# Fitting a minibinder to a VOC domain protein

How does a small protein grip a surface where greasy side chains lie among acidic ones and backbone groups need hydrogen-bond partners? That is the problem posed by this site on a VOC domain-containing protein from Actinomycetes.

Target sequence: MAPDVPVPGALPYLTVRRGVEAIEWYSKVFGAEVVGEPIVMDDGRVGHAELRLPTGMIYLAEEFPEMGLTAPESGSTSVSLMLSVDDPDAVLVGARDAGGTVERWISEGHGHRNATLIDPFGHRWMLVGPTDPAASA

Starting binder: MKYPKLKIEIEKDSDGVDTIKYKLTIYDEDGNSIVFSGTIKTKDLERALRKIYYFVMNILSYA

Predicted complex (target, then binder):
């Protein structure tokens, strides 16, 4: 399905608190890979980073309140980022154990397992995966 | 800020191979400035400059 119809899509550009920590969290929890060298300022803030997710890509930058660029309060955004994962149960537990908040635990519908979490940097994610994680391997 | 003035300085790090230093100065309409600076290790200058461009465009959208 997805490989046969490449559709240009929006690329999320997230504003986060604690940018270096956020990169590490997404790498640990979502298996994100950092693409190239992030722009990390002398003061330690992340100016720009590019992360390849298992089924997508995001950009992120740390907040710069002096320029009016601020990260969201926990879960206050109206956007949910959908992420396809092989094992949504394992990812959800890993996210919680790494400081995320479970908003909606695993439920099944239409052949998929779904959950919703809020990461420690204020963004909401919808995890979507197969009903049998071993079958997706 | 309607017409921000922007200065970008890029120089080779004196001690680094494939390393650049950058300094970005953004002036408001009153002449006050905010400075962002750092160092990038890269063999791909074009890619590094593109990342600096995205950084600049992101923060200037709020200036």
């Amino acid at each position: 399905m997805a490989p046969d119809v490449p559709v240009p899509g929006a690329l999320p550009y997230l504003t986060v608190r604690r940018g270096v920590e956020a990169i590490e969290w997404y790498s640990k929890v979502f298996g994100a890979e950092v693409v190239g060298e992030p722009i990390v300022m002398d003061d330690g803030r992340v100016g720009h980073a590019e992360l390849r997710l298992p089924t997508g890509m995001i950009y992120l930058a740390e907040e710069f309140p002096e320029m009016g660029l601020t990260a969201p309060e926990s879960g206050s955004t109206s956007v949910s980022l959908m992420l396809s994962v092989d094992d949504p149960d394992a990812v959800l537990v890993g996210a919680r154990d790494a400081g995320g908040t479970v908003e909606r635990w695993i439920s099944e519908g239409h052949g998929h397992r779904n959950a919703t979490l809020i990461d420690p940097f204020g963004h909401r994610w919808m995890l979507v995966g197969p009903t049998d994680p071993a079958a997706s391997a | 800020m309607k017409y921000p003035k922007l200065k970008i300085e890029i120089e080779k790090d004196s001690d680094g191979v494939d390393t650049i230093k950058y300094k970005l100065t953004i002036y408001d309409e009153d002449g006050n400035s905010i400075v962002f600076s750092g160092t990038i290790k890269t063999k791909d200058l074009e890619r590094a400059l593109r990342k600096i461009y995205y950084f600049v465009m992101n923060i200037l959208s709020y200036a």

The binder, 63 residues long, meets the site mainly with its third strand and its helix. Every structure here is computed rather than measured, and every outcome reflects a prediction model's score for the interface. Each mutant is built on, and compared with, the working design, meaning the best so far. Residues are the binder's unless marked as the target's.

## 1. Positions 40 and 55

What happens with methionine in place of Ile40 and tyrosine in place of Phe55?

Prediction: The mutant is inferior by the score, and has no reliable pose. Originally both residues touch target Ile39, and Phe55 also meets target Met41, Gly47 and Phe64. A hydroxyl may be unwelcome in that greasy setting, but either mutation could be responsible.

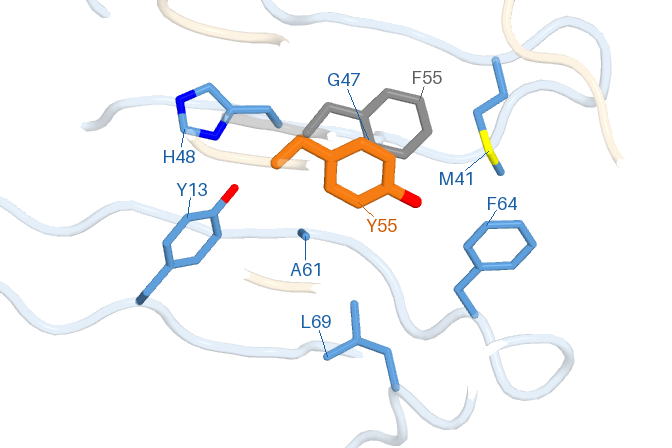
Tyrosine (orange) in place of Phe55 (gray), with target residues in blue, including Met41, Gly47 and Phe64. Only one of the repeated predictions is pictured each time, with dashes for its possible hydrogen bonds; the text follows the consensus of the predictions, so the two can differ.

## 2. Positions 22 and 59

How does the binder fare with phenylalanine in place of Tyr22 and leucine in place of Ile59?

Prediction: It is expected to bind far better, and becomes the working design. Phe22 keeps target Ile39 and adds target Met41. Leu59 settles against target Phe64 and Met67, which isoleucine only grazes. Both plausibly improve the nonpolar fit, though their shares are unknown.

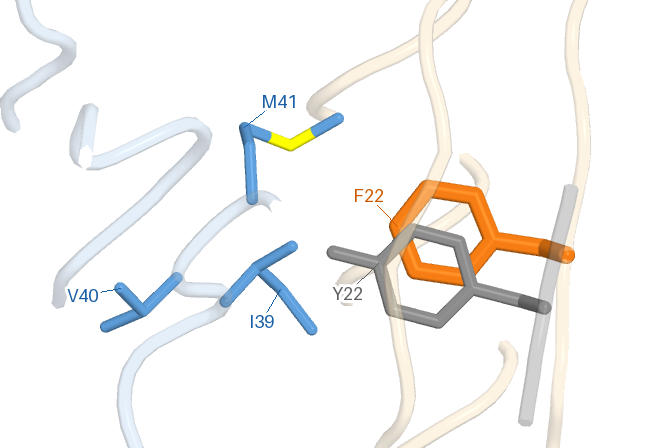
Phenylalanine in place of Tyr22, near target Ile39, Val40 and Met41.

## 3. Positions 51 and 58

What follows from isoleucine in place of Lys51 and serine in place of Asn58?

Prediction: The score marks this mutant as far inferior. Lys51 hydrogen-bonds to the backbone of target Val35 and Glu37; isoleucine still touches target Ile39 and His48 but has no amine to donate those bonds. The shorter Ser58 loses target Tyr13. Either loss could be costly.

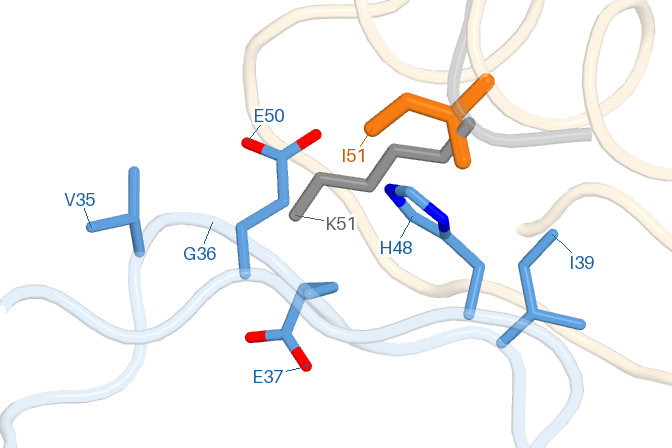
Isoleucine in place of Lys51, near target Val35, Glu37, Ile39 and His48.

## 4. Position 36

What does isoleucine in place of Phe36 do?

Prediction: Modelled binding is far worse. The ring lies against target Phe64, Glu66 and Met67, and isoleucine keeps all but Glu66. That hardly explains so large a drop; perhaps a side chain branching next to the backbone fits poorly here.

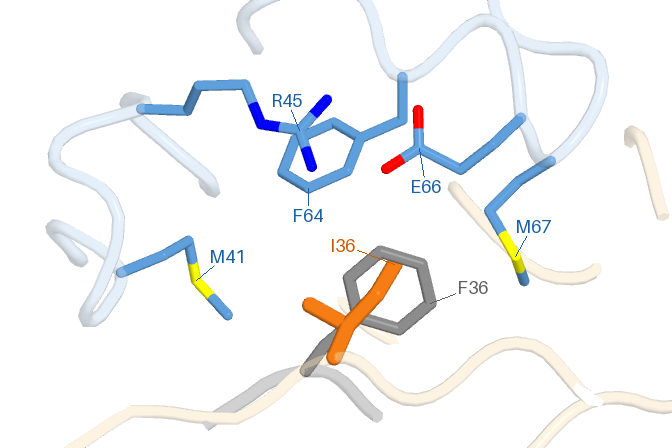
Isoleucine in place of Phe36, near target Phe64, Glu66 and Met67.

## 5. Positions 34 and 48

How about valine in place of Ile34 and lysine in place of Ala48?

Prediction: This pair is predicted to bind worse. The binder shifts, and position 34 trades target Glu66 for target Met41 and Asp43. Ala48 skims target Ile39, whereas lysine finds no lasting partner. The shift pulls Phe22 off target Ile39 and Met41, and Phe36 off target Phe64, which may explain the decline.

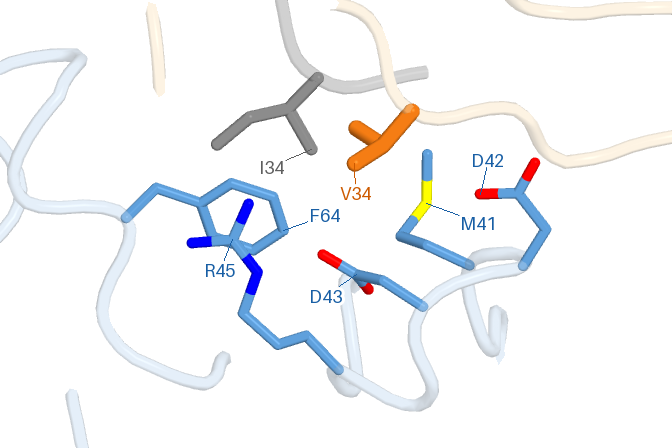
Valine in place of Ile34, near target Met41 and Asp43, with the old binder overlaid on the new pose.

## 6. Positions 22 and 50

What comes of tryptophan in place of Phe22 and aspartate in place of Arg50?

Prediction: By the score, the result is inferior. Tryptophan touches the same target Ile39 and Met41, and neither residue at 50 holds a steady contact. Extra bulk, or an added acid facing an acidic site, might matter, but the contacts do not settle it.

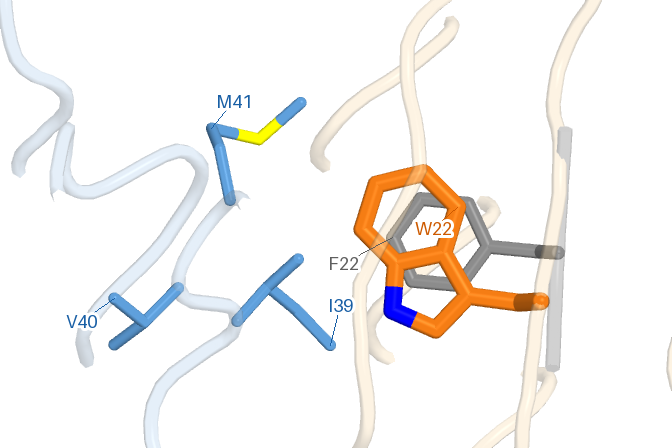
Tryptophan in place of Phe22, near target Ile39 and Met41.

## 7. Position 62

What is the effect of lysine in place of Tyr62?

Prediction: The mutant is predicted to bind better and takes over as the working design. Tyrosine rests on target Gly68 and Leu69, lysine on Leu69 alone. Contacts do not explain the gain, though positive charge may suit the acidic target.

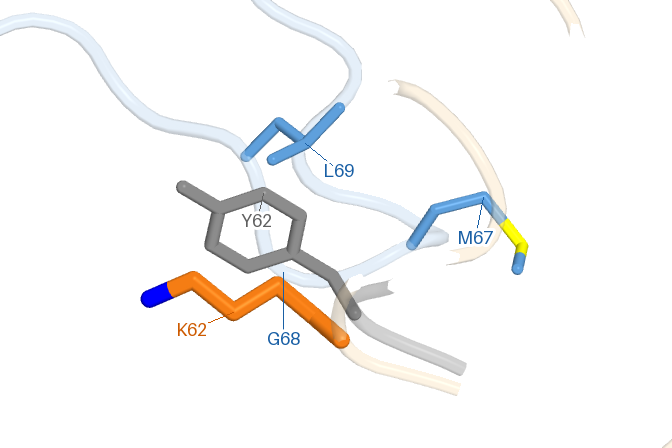
Lysine in place of Tyr62, near target Met67, Gly68 and Leu69.

## 8. Position 39

What changes with lysine in place of Thr39?

Prediction: This mutant is superior by the score, so Lys39 is carried forward. Threonine only brushes target Val40 and Asp42, while Lys39 forms a backbone-to-backbone hydrogen bond with target Val40. The side chain does not make that bond, so it probably helps indirectly, by letting the strands pair.

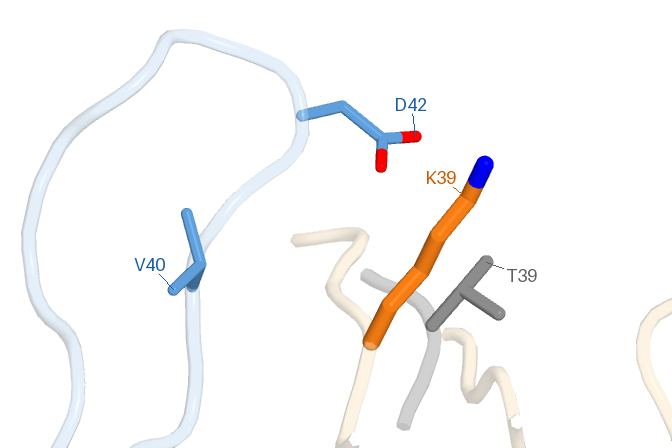
Lysine in place of Thr39, near target Val40 and Asp42.

## 9. Position 54

Does phenylalanine in place of Tyr54 matter?

Prediction: The score is about level, and tyrosine stays. Both rings lie against target His48 and Tyr59, suggesting that the hydroxyl contributes little.

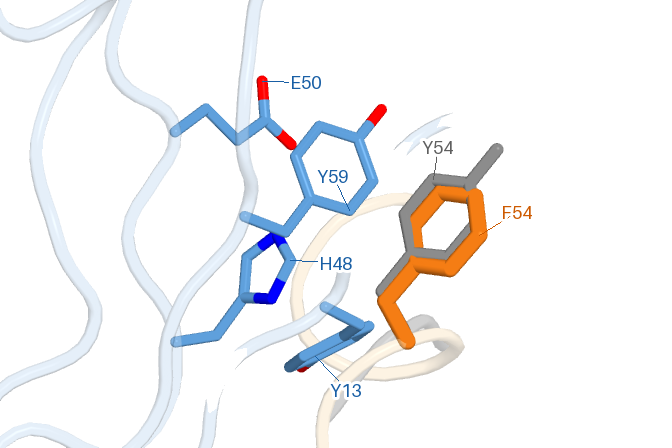
Phenylalanine in place of Tyr54, near target His48 and Tyr59.

## 10. Positions 3, 36, 51 and 59

What results from arginine in place of both Tyr3 and Lys51, tyrosine in place of Phe36, and phenylalanine in place of Leu59?

Prediction: The combination is expected to bind far worse. Arg51 gains a salt bridge to target Glu50 but drops the backbone bond to target Glu37. Tyr36 adds a hydrogen bond to target Glu66, Phe59 keeps leucine's partners, and Arg3 leaves target Met67. Lys39's pairing with target Val40 also disappears. The new polar contacts apparently cannot offset the losses.

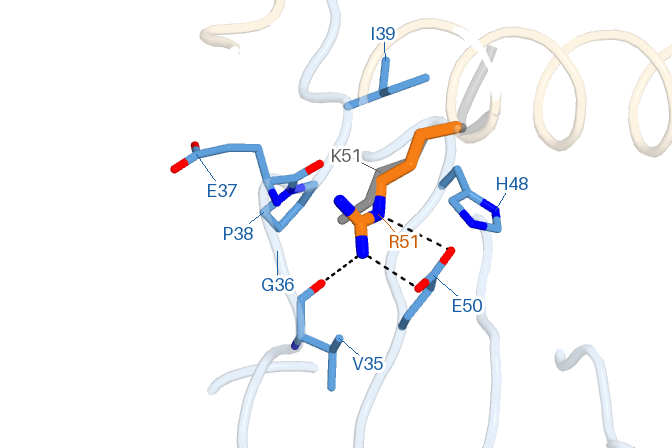
Arginine in place of Lys51, near target Val35, Glu37, His48 and Glu50.

## 11. Position 22

What happens with alanine in place of Phe22?

Prediction: It is far inferior by the score, and the model cannot place the binder with confidence. A methyl group is presumably too small to cover target Ile39 and Met41 as the ring does.

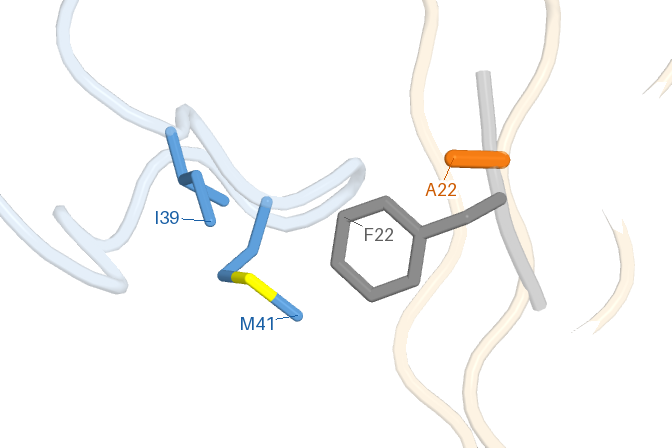
Alanine in place of Phe22, overlaid on the earlier pose near target Ile39 and Met41.

## 12. Position 36

How does leucine in place of Phe36 compare?

Prediction: Computed binding is about the same, and Phe36 remains. Leucine keeps target Phe64 but gives up target Glu66 and Met67. Isoleucine, in an earlier working design, keeps more yet fares much worse, so shape may matter more than the extent of contact.

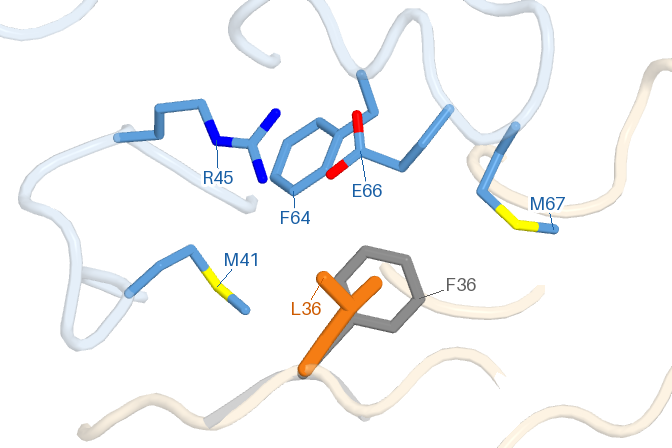
Leucine in place of Phe36, near target Phe64, Glu66 and Met67.

## 13. Position 39

What about serine in place of Lys39?

Prediction: The score scarcely moves, so lysine is retained. Serine preserves the backbone bond to target Val40, suggesting that the pairing counts for more than the charge.

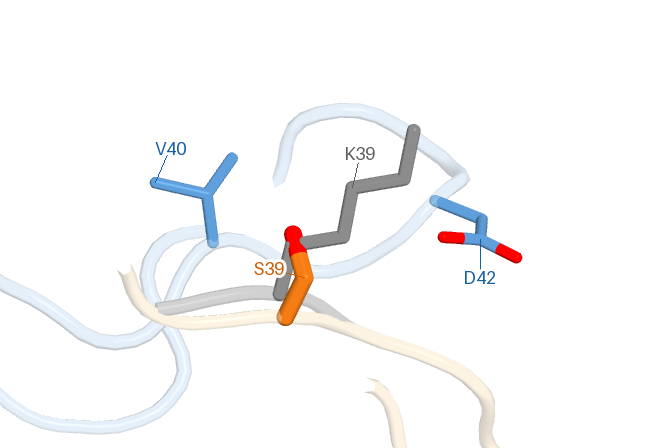
Serine in place of Lys39, near target Val40 and Asp42.

## 14. Position 54

What does tryptophan in place of Tyr54 bring?

Prediction: The two designs are roughly tied, and the working design stands. Tryptophan keeps target His48 and Tyr59, and its backbone hydrogen-bonds to target Tyr13. This spot seems to accept aromatic rings of different sizes.

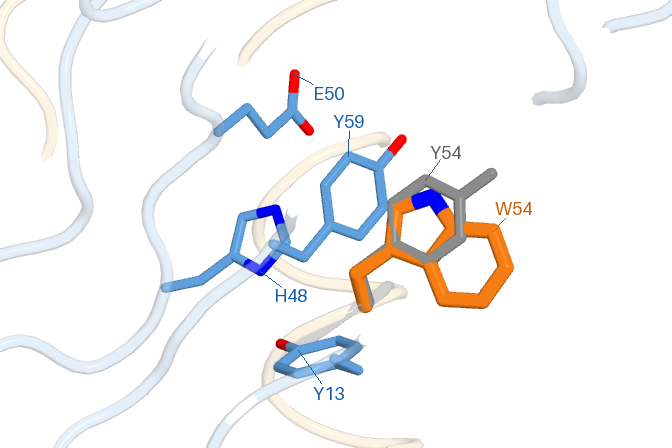
Tryptophan in place of Tyr54, near target Tyr13, His48 and Tyr59.

## 15. Positions 40, 50, 59 and 62

What follows from valine in place of Ile40, serine in place of Arg50, aspartate in place of Leu59, and tyrosine in place of Lys62?

Prediction: The mutant is predicted to bind far worse and lacks a trustworthy pose. Aspartate puts a charge where leucine meets the greasy target Phe64 and Met67, a likely penalty. But serine also removes the salt bridge Arg50 now makes with target Glu50, valine shortens a residue touching target Ile39, and tyrosine undoes an earlier gain.

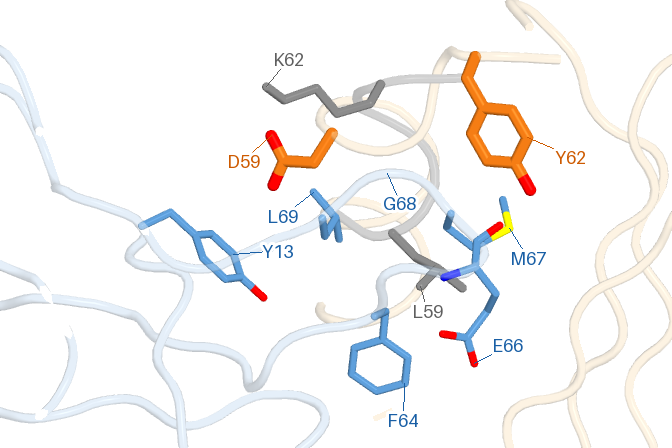
Aspartate in place of Leu59 and tyrosine in place of Lys62, overlaid on the earlier pose near target Phe64, Met67 and Leu69.

## 16. Positions 37, 47, 54 and 63

What comes of lysine in place of Ser37, glutamate in place of Arg47, phenylalanine in place of Tyr54, and glutamine in place of Ala63?

Prediction: The set is superior by the score, and all four enter the working design. Gln63 reaches target Met67 and hydrogen-bonds to its backbone, where alanine has no steady contact. Lys37 preserves backbone pairing with target Asp42, and position 47 stays unengaged. Phe54 keeps its ring contacts and gains a backbone bond to target Tyr13, though alone it is neutral. Gln63 is a plausible contributor, but is never tested singly.

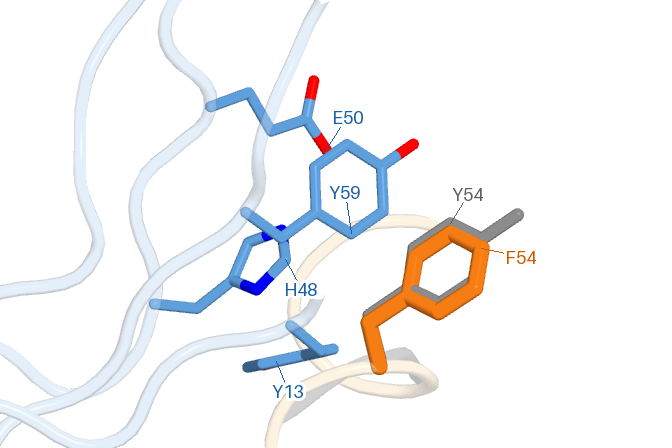
Phenylalanine in place of Tyr54, near target Tyr13, His48 and Tyr59.

## 17. Positions 37 and 40

What happens with glutamate in place of Lys37 and leucine in place of Ile40?

Prediction: Expected binding is essentially unchanged, and neither mutation is kept. The new glutamate brings like charge near target Asp42, yet their backbone bond survives. Leucine holds target Ile39 while exchanging target Glu37 for Pro38. Those preserved contacts may be what matters.

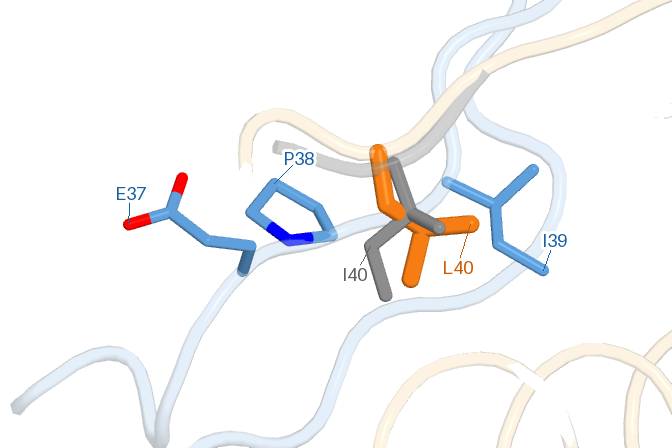
Leucine in place of Ile40, near target Glu37, Pro38 and Ile39.

## 18. Positions 22, 38, 40 and 58

How does the binder fare with tryptophan in place of Phe22, arginine in place of Gly38, methionine in place of Ile40, and isoleucine in place of Asn58?

Prediction: By the score it is far inferior. Arg38 forms a salt bridge with target Glu37, Ile58 adds target Ala61 and Leu69, and Trp22 keeps its partners. However, Met40 loses hold of the target, and Lys39 no longer pairs with target Val40. A large side chain replacing glycine may disturb the strand, though no mutation is isolated.

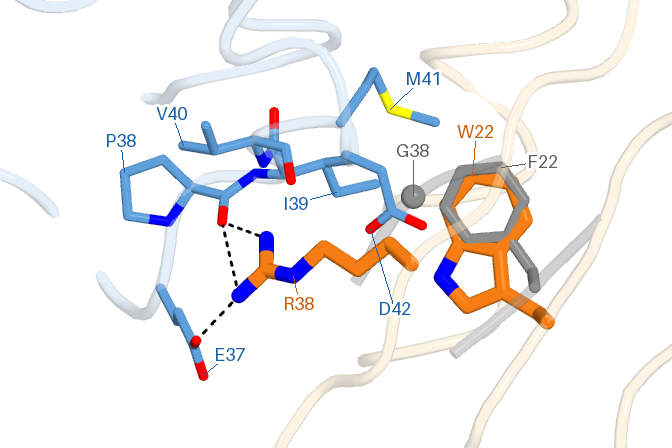
Arginine in place of Gly38 and tryptophan in place of Phe22, near target Glu37, Ile39, Val40 and Met41.

## 19. Positions 22, 36, 52 and 55

What results from methionine in place of both Phe22 and Phe55, isoleucine in place of Phe36, and arginine in place of Ile52?

Prediction: Modelled binding is far worse. Met22 has no stable contact, Ile36 touches only target Met41, and Met55 gains target Ile39 but loses target Phe64. Arg52 presses on target Ile39, which isoleucine only grazes. Removing three rings together probably loosens the nonpolar cluster, and the pairing with target Val40 goes too.

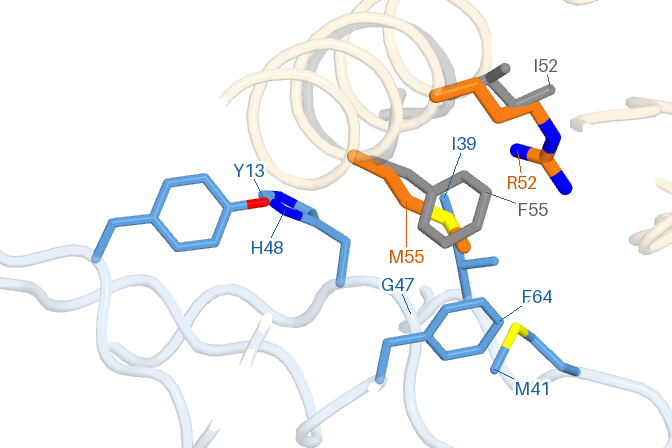
Methionine in place of Phe55 and arginine in place of Ile52, near target Ile39, Met41 and Phe64.

## What this target wants

The best design is mutant 16, which also carries the mutations from mutants 2, 7 and 8. It has a confidently modelled interface and is predicted to bind far better than the start.

Final binder: MKYPKLKIEIEKDSDGVDTIKFKLTIYDEDGNSIVFKGKIKTKDLEEALRKIYFFVMNLLSKQ

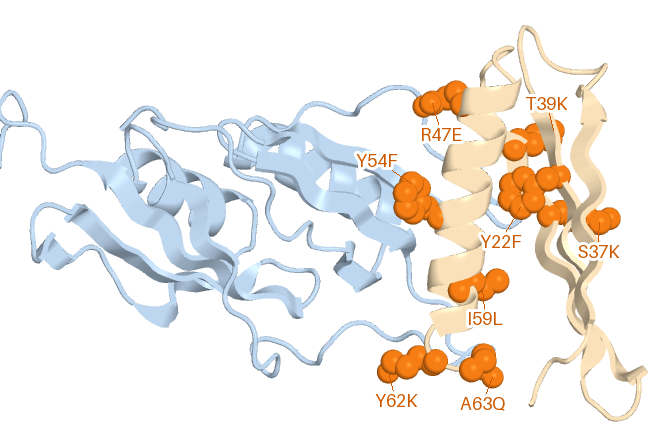
The final complex, with the target pale blue, the binder pale orange, and side chains that differ from the start as orange spheres.

The predictions favor a nonpolar cluster over target Ile39, Met41, Phe64 and Met67: phenylalanine at 22 and 55, phenylalanine or leucine at 36, isoleucine or leucine at 40, and leucine at 59. Position 54 accepts any of the three aromatics tried against target His48 and Tyr59.

Around that cluster, they favor hydrogen bonds to the target's backbone. Positions 37 and 39 supply them through strand pairing, with some freedom of side chain, while Lys51 and Gln63 use their side chains. Lysine is preferred to tyrosine at 62.

The clearest things to avoid are alanine at 22 and isoleucine at 36. Charge at 59, bulk at 38, methionine at 40 and replacing Lys51 are also suspect, though each is seen only alongside other mutations. In these predictions, a new salt bridge does not rescue a mutant that loses packing and strand pairing.